# Replacements in an antibody Fv against a bacterial DUF4783 protein

An exposed strand tyrosine marked the site on this target, a bacterial DUF4783 domain-containing protein. The heavy chain of the starting antibody Fv gathered around that ring, while the light chain lay along a neighbouring strand and helix. All structures and effects on binding came from computation, and none was measured.

Target sequence: MSTLLITFFSILLSFTTASAQQTPEQDVFVPIAKYIQSGDSEKLSAWFAPNLEMDILGTINVCSKTQAKQIIKEFFTNNSPKSFVIEHRSGKAPLKYAIGSLSAGGSKFRVTLFVKTQEDGNFIQQIRIEME

Starting Fv: VH: QVQLKESGPGLVAPSQSLSITCTVSGFSLGGSDDSWIRQPPGKGLEWLGVIDMLDITSYNSAFLSRLSISKDNSKSQVFLKMNSLQTDDTAIYYCVRWDYYRDIVWGAGTTVTVSS VL: DVLMTQTPLSLPVSLGDQASISCRSSQSLDDEYLENSLEWYLQKPGQSPQLLIYKVSKRFSGVPDRFSGSGSGTDFTLKINRVEAEDLGLYYCFQNKDQQYTFGGGTKLEIK

Predicted starting complex, target first:
């Protein structure tokens, strides 16, 4: 009696959990925005393409992922993020973009992100940071 | 600083196509989205579709099969084309520019009457 | 798609009254990292709509402080503190989540 009731209850919970896990919409910019707001250059760089364009305050570089990580780490060190909010998103796979407002180091910056969908995931192809 | 003006045919027969041109004048520093919105007589506002700075379009699903939005940046023009007009497509048609820095500009609108 | 339900459809007032207009969305418009795009527009007779409130509660440049917006989740409100003759017209709420633009059905603010 008790063993059969436990088994039935476990099966019901499994169905409910599986259904809830299929609900959230996937938005590529939400995890990226989280790492920009926290200034986490390590986790943000996991979203970088192997080579990407960086436009940081007017200095444009085509960089490897490793170089781009160092550049963004330096930016976050000099401009400590406090808040970041995406104000606009557009595009369709394979190319999406977002524009957000970053408050960091007592200044406000406009951040533009271009993300390309490839076979193995979504990757930042271009990041632009400019003064608001 | 930015101004929008719609130019359209005024009167259109049923089953014909509608073409409206939005001419943008003035200066805009940033990227923008350009939308088409209409208002049938005595009714509310109805969004038709949008074209972004990458020329990617998104349409209201009710119009997807007969609506096309395009632009020509060299002429500062945005175009609306709608096929298979019916009498309930009678409306004022507006172009609207959303600048990414929250400069929102509406055109004055152009009235399109669909009458047999 | 996000459905916007606006009430009342008609709001008769006397000048100097407070007015309150409600807008309800079929989905939450809240997000931690995505700006809430909830806006309010006024369309005066014979004119194009004009922006009053953006980002739920921020007054657009030149909008009098008798206009205020509030709300979160699925429920949003526009309040007009002392209605003046220039405030009469059609009010619309609007949202743009993921470029799926949706207007409410409109509220006519008119004299009793």
């Amino acid at each position: 009696m008790s063993t059969l009731l436990i088994t039935f209850f476990s099966i019901l919970l499994s169905f409910t959990t599986a259904s809830a896990q299929q609900t959230p919409e996937q938005d590529v910019f939400v995890p990226i925005a989280k790492y920009i707001q926290s200034g986490d250059s390590e986790k943000l760089s996991a979203w970088f393409a192997p080579n990407l364009e960086m436009d940081i305050l007017g200095t444009i570089n085509v960089c490897s992922k490793t170089q781009a990580k160092q550049i963004i780490k330096e930016f976050f060190t000099n401009n400590s993020p406090k808040s970041f909010v995406i104000e606009h998103r557009s595009g369709k796979a394979p190319l999406k973009y977002a524009i957000g407002s970053l408050s960091a180091g007592g200044s406000k910056f406009r951040v533009t992100l271009f993300v390309k969908t490839q076979e193995d995931g979504n990757f930042i192809q271009q990041i632009r940071i400019e003064m608001e | 600083q930015v101004q929008l003006k719609e130019s359209g045919p005024g009167l259109v027969a049923p089953s014909q196509s509608l073409s409206i041109t939005c001419t943008v004048s003035g200066f805009s520093l940033g990227g923008s989205d350009d939308s088409w919105i209409r208002q049938p007589p005595g009714k509310g506002l109805e969004w038709l579709g949008v074209i972004d700075m990458l020329d990617i379009t998104s349409y209201n699903s009710a119009f997807l099969s007969r609506l096309s939005i395009s632009k020509d940046n060299s002429k500062s023009q945005v175009f609306l084309k709608m096929n298979s007009l019916q009498t309930d497509d009678t409306a004022i048609y507006y172009c609207v520019r959303w600048d990414y820095y929250r400069d929102i500009v509406w055109g004055a609108g152009t009235t399109v009457t669909v009458s047999s | 798609d996000v459905l916007m339900t606006q009430t009342p459809l008609s709001l008769p007032v006397s000048l100097g009254d407070q007015a309150s207009i409600s807008c309800r969305s079929s989905q939450s418009l809240d997000d931690e990292y995505l700006e809430n795009s909830l806006e309010w527009y006024l369309q005066k007779p014979g004119q194009s709509p004009q922006l009053l409130i953006y980002k739920v509660s921020k007054r657009f440049s030149g909008v009098p402080d008798r206009f205020s917006g509030s709300g979160s989740g699925t429920d949003f409100t526009l309040k007009i503190n002392r209605v003046e003759a220039e405030d009469l017209g059609l009010y619309y709420c609007f949202q743009n989540k993921d470029q799926q633009y949706t207007f409410g059905g409109g509220t006519k603010l008119e004299i009793k």

Binder residues carry H: (heavy) or L: (light) and are numbered sequentially along each chain. Unprefixed residues, such as that tyrosine, Y97, belong to the target. Each mutant was made from the baseline, the best design up to that point.

## L:E35->V

L:E35->V was flagged for a possible affinity gain in the prediction. In CDR-L1, the glutamate had packed on V85 and paired its backbone with I86, but sat near the like-charged E87. Valine kept the backbone hydrogen bond and packed on I86 and E87. Relief of repulsion probably helped, as might valine's preference for strand geometry. This mutant became the baseline.

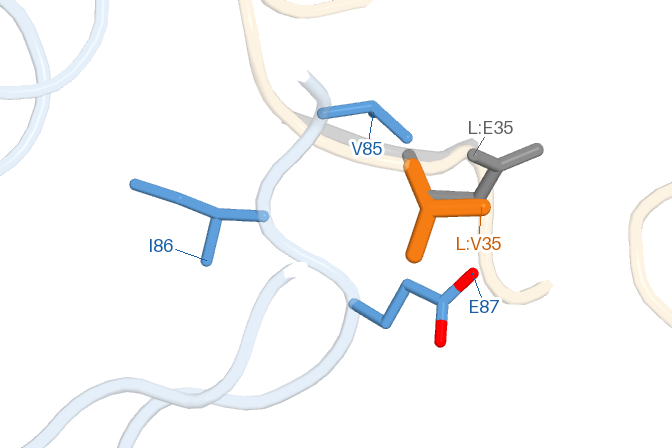
L:E35->V is shown with target V85, I86 and E87, with the old side chain gray, the new one orange and target residues blue. Each close-up shows one of several predicted models, with close polar atoms joined by dashes; the text counts only contacts that most of the models share.

## L:L34->E

When L:L34->E went into the binder, predicted affinity fell sharply. The CDR-L1 leucine had rested against I86 and R89, whereas the mutant could not be placed reliably on the target. Burying a carboxylate against I86 may have cost more than the nearby arginine could repay.

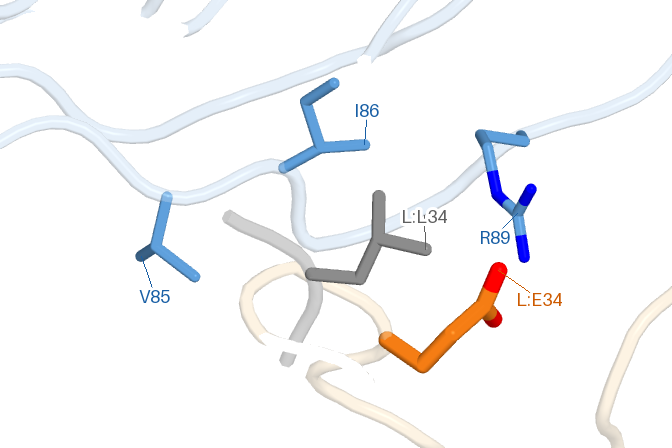
L:L34->E is laid onto the earlier design's pose beside V85, I86 and R89.

## H:T57->V and L:D31->R

Predicted binding by the H:T57->V, L:D31->R mutant far surpassed that of the baseline. In CDR-H2, position 57 lost its backbone hydrogen bond to K92. In CDR-L1, an aspartate with no stable contact became an arginine near the like-charged R89. Elsewhere, H:M53 gained a backbone hydrogen bond to Y97, H:Y101 packed on E130, and H:D33 lost a hydrogen bond to Y97. The contacts at the replaced positions did not explain the gain, and neither replacement could be credited alone. Both were carried forward.

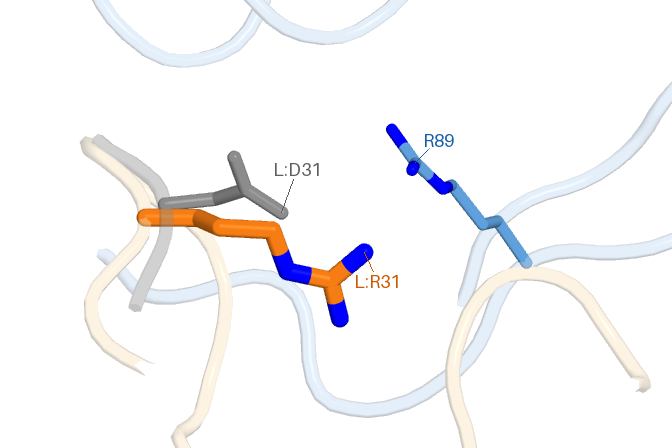
L:D31->R is shown with R89.

## H:Y101->L

For the H:Y101->L mutant, modelled binding deteriorated. The CDR-H3 tyrosine had packed on R110 and E130 and hydrogen-bonded to the latter, while leucine only grazed R110. This charged patch seemed to suit a long aromatic side chain with a polar tip. A new salt bridge from H:R102 to E87 did not rescue the mutant.

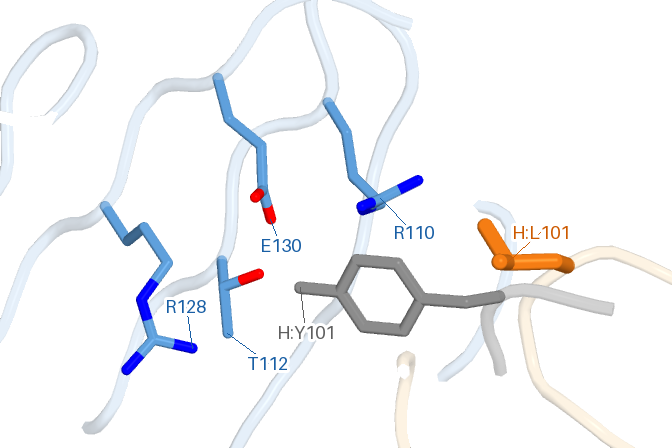
H:Y101->L is shown with R110, T112, R128 and E130.

## H:W98->L and L:R31->S

The pair H:W98->L and L:R31->S drew a flag for possible affinity loss in the model. The CDR-H3 tryptophan had brushed E87 and H88, and leucine brushed only H88. Serine made no lasting contact, and H:Y100 lost a hydrogen bond to H88. The tryptophan may have supported its loop, but the two effects could not be separated.

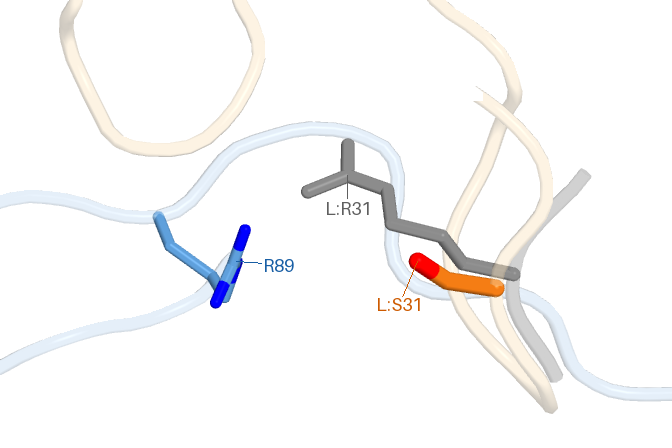
L:R31->S is shown with R89.

## L:R31->L

With L:R31->L in the binder, computed affinity fell. Leucine removed the positive charge near R89 but found no contact of its own. H:M53 lost its backbone hydrogen bond to Y97, and H:I56 came off G91. Arginine was evidently preferred here, for reasons its direct contacts did not reveal.

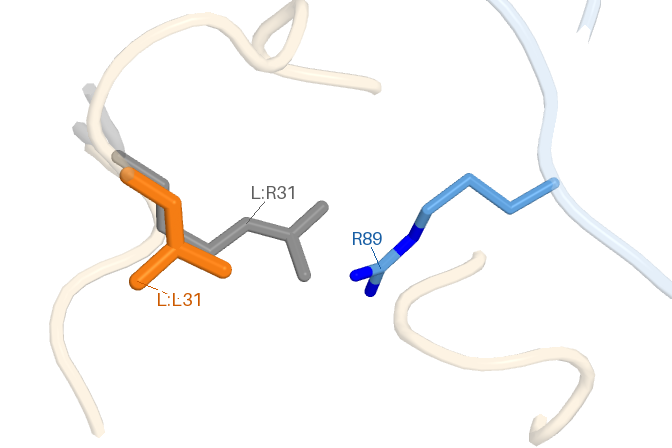
L:R31->L is shown with R89.

## L:Y33->W

Predicted binding by the L:Y33->W mutant trailed the baseline by a wide margin. The CDR-L1 tyrosine had packed on helix residues A33, K34 and Q37 while its backbone paired with I86. Tryptophan kept all this and added V30, yet heavy-chain hydrogen bonds to H88, Y97 and E130 disappeared. The larger ring may have disturbed the seating of the whole Fv.

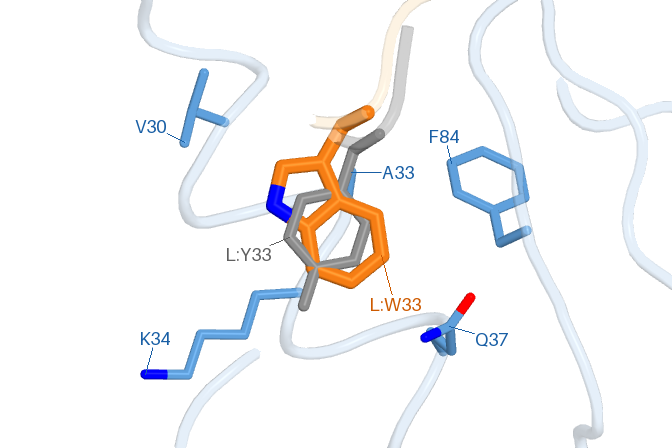
L:Y33->W is shown with V30, A33, K34, Q37 and F84.

## L:Y33->V

For the L:Y33->V mutant, modelled binding deteriorated severely. Where tyrosine had bridged the helix and the I86 backbone, valine left no trustworthy pose to inspect. It may have been too short to anchor the loop against the helix.

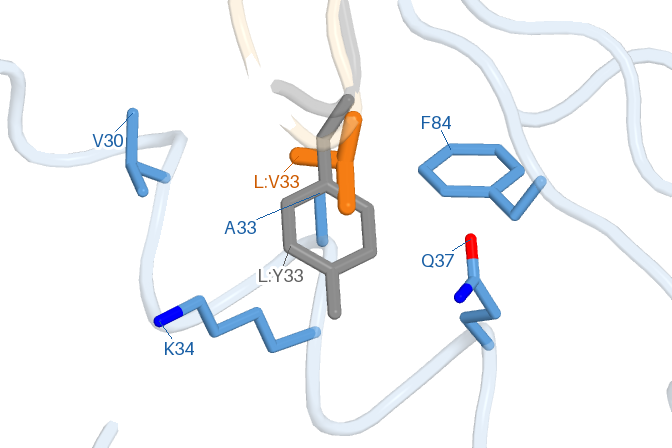
L:Y33->V is shown with V30, A33, K34, Q37 and F84.

## L:R31->K

The prediction flagged L:R31->K as a possible affinity loss. Lysine stayed near R89, as arginine had, and formed a salt bridge with D27. However, the pose shifted, costing the H:M53 backbone bond to Y97 and the packing of H:Y101 on E130. Positive charge alone was apparently not enough.

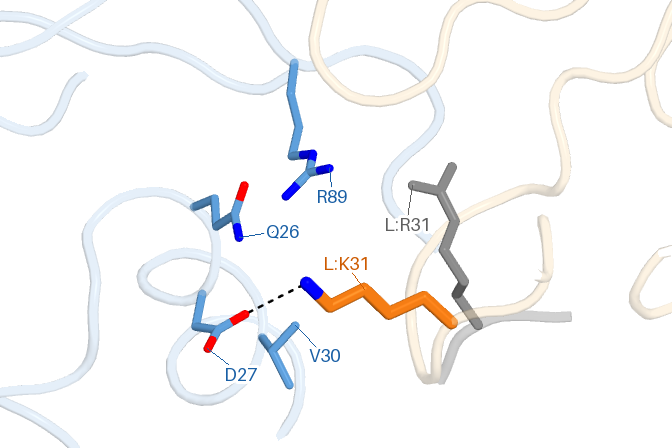
L:R31->K is shown with Q26, D27, V30 and R89.

## L:L34->Y

When L:L34->Y was introduced, predicted affinity rose. Tyrosine preserved leucine's packing on I86 and R89, extended it to D27, and hydrogen-bonded to both D27 and R89. Its neighbour L:Y33 also gained packing on V30. Unlike glutamate, tyrosine offered a nonpolar body with a neutral polar tip, which plausibly suited this mixed surface. The mutant became the baseline, in which L:R31 also formed a salt bridge with D27.

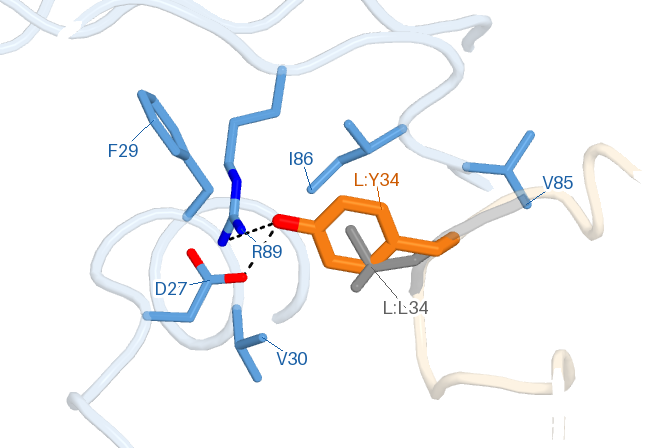
L:L34->Y is shown with D27, F29, V30, V85, I86 and R89.

## H:Y100->L and L:R31->W

Computed binding by the H:Y100->L, L:R31->W mutant fell short of the baseline. The CDR-H3 tyrosine had packed on H88, Y97 and I99 and hydrogen-bonded to Y97, whereas leucine retained only I99. Tryptophan gave up the D27 salt bridge and held no contact in its place. Either loss could have contributed.

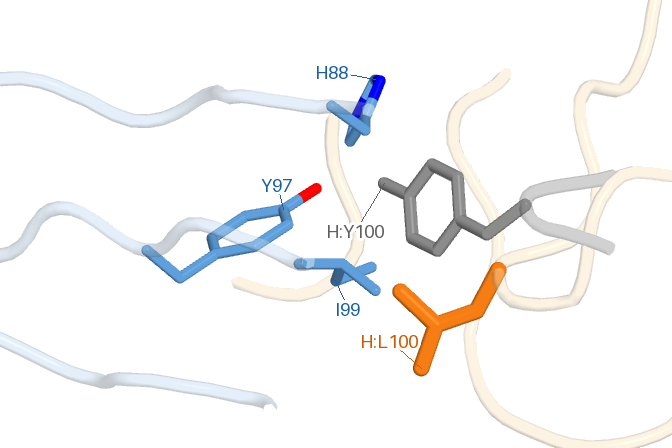
H:Y100->L is shown with H88, Y97 and I99.

## H:Y100->K

For the H:Y100->K mutant, binding was predicted to deteriorate. Lysine kept I99 but lost the ring's contacts with H88 and Y97. It formed a salt bridge with E130 at the price of approaching R128, and H:Y101 lost its own hydrogen bond to E130. Both replacements tried here suggested that an aromatic ring fitted best.

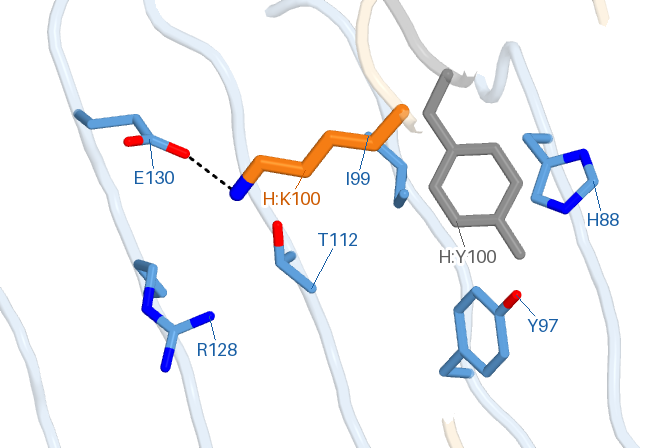
H:Y100->K is shown with H88, Y97, I99, T112, R128 and E130.

## L:Y33->I

L:Y33->I was flagged as possibly neutral for predicted affinity. Isoleucine kept V30, A33 and the backbone bond to I86, trading K34 and Q37 for packing on F29 and I86. L:E32 formed a salt bridge with K34, while L:R31 lost its bridge to D27. A ring was therefore not essential. The contrast with valine might reflect isoleucine's extra reach or support from L:Y34, which the valine mutant lacked. The baseline was kept.

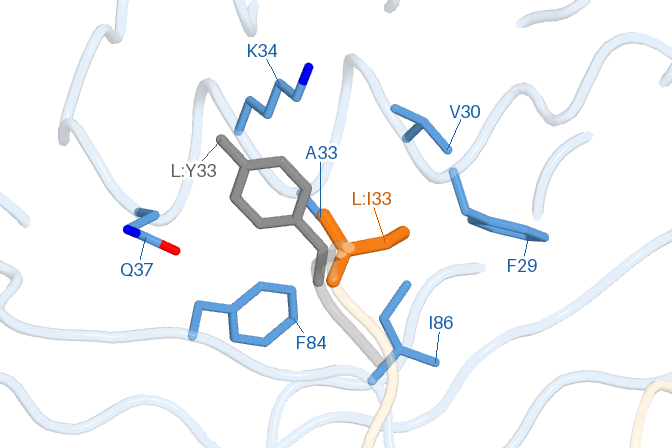
L:Y33->I is shown with F29, V30, A33, K34, Q37, F84 and I86.

## H:D52->T

With H:D52->T in place, modelled affinity roughly held. The CDR-H2 aspartate had hydrogen-bonded to S90 and the G91 backbone and packed on S90 and Y97, while threonine made only glancing contact. H:Y100 also came off Y97, but H:D33 gained hydrogen bonds to S90 and Y97, perhaps compensating. The baseline was unchanged.

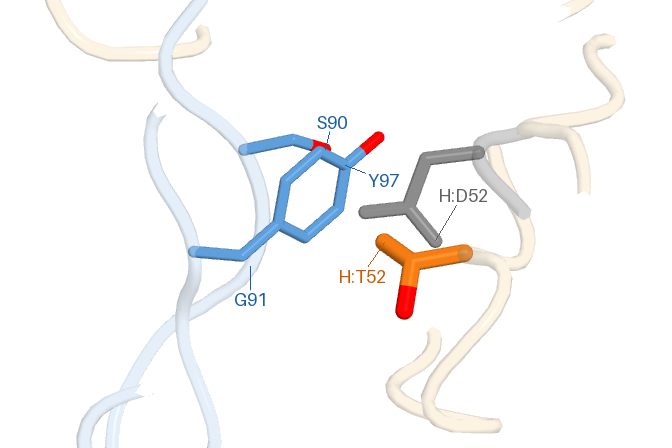
H:D52->T is shown with S90, G91 and Y97.

## What the target wanted

The best design carried H:T57->V, L:D31->R, L:L34->Y and L:E35->V. Its predicted binding far exceeded that of the start, and its interface was modelled with confidence.

Final Fv: VH: QVQLKESGPGLVAPSQSLSITCTVSGFSLGGSDDSWIRQPPGKGLEWLGVIDMLDIVSYNSAFLSRLSISKDNSKSQVFLKMNSLQTDDTAIYYCVRWDYYRDIVWGAGTTVTVSS VL: DVLMTQTPLSLPVSLGDQASISCRSSQSLDREYYVNSLEWYLQKPGQSPQLLIYKVSKRFSGVPDRFSGSGSGTDFTLKINRVEAEDLGLYYCFQNKDQQYTFGGGTKLEIK

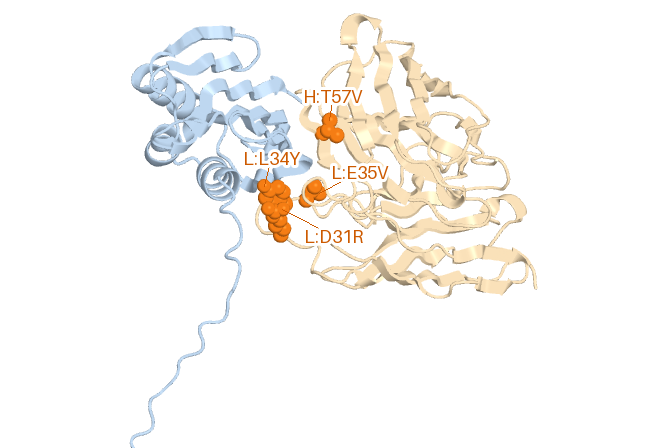
The final complex is shown with the target pale blue, the binder pale orange and side chains that differ from the start as orange spheres.

The predictions favored a CDR-L1 paired with the I86 backbone, with uncharged valine at L:35 beside E87 and tyrosine at L:34 spanning D27, I86 and R89. L:33 suited tyrosine or isoleucine against the helix, and arginine at L:31 outdid lysine and leucine.

In the heavy chain, they favored tyrosines at H:100, over H88, Y97 and I99, and at H:101, against R110 and E130, while H:52 tolerated threonine. The hydrophobic H:M53 and H:L54 on Y97, and salt bridges from L:K55 to E87 and L:D98 to R89, also supported the modelled interface but were never varied.

The predictions argued against glutamate at L:34 or L:35, tryptophan or valine at L:33, and giving up either CDR-H3 tyrosine, even in exchange for a new salt bridge.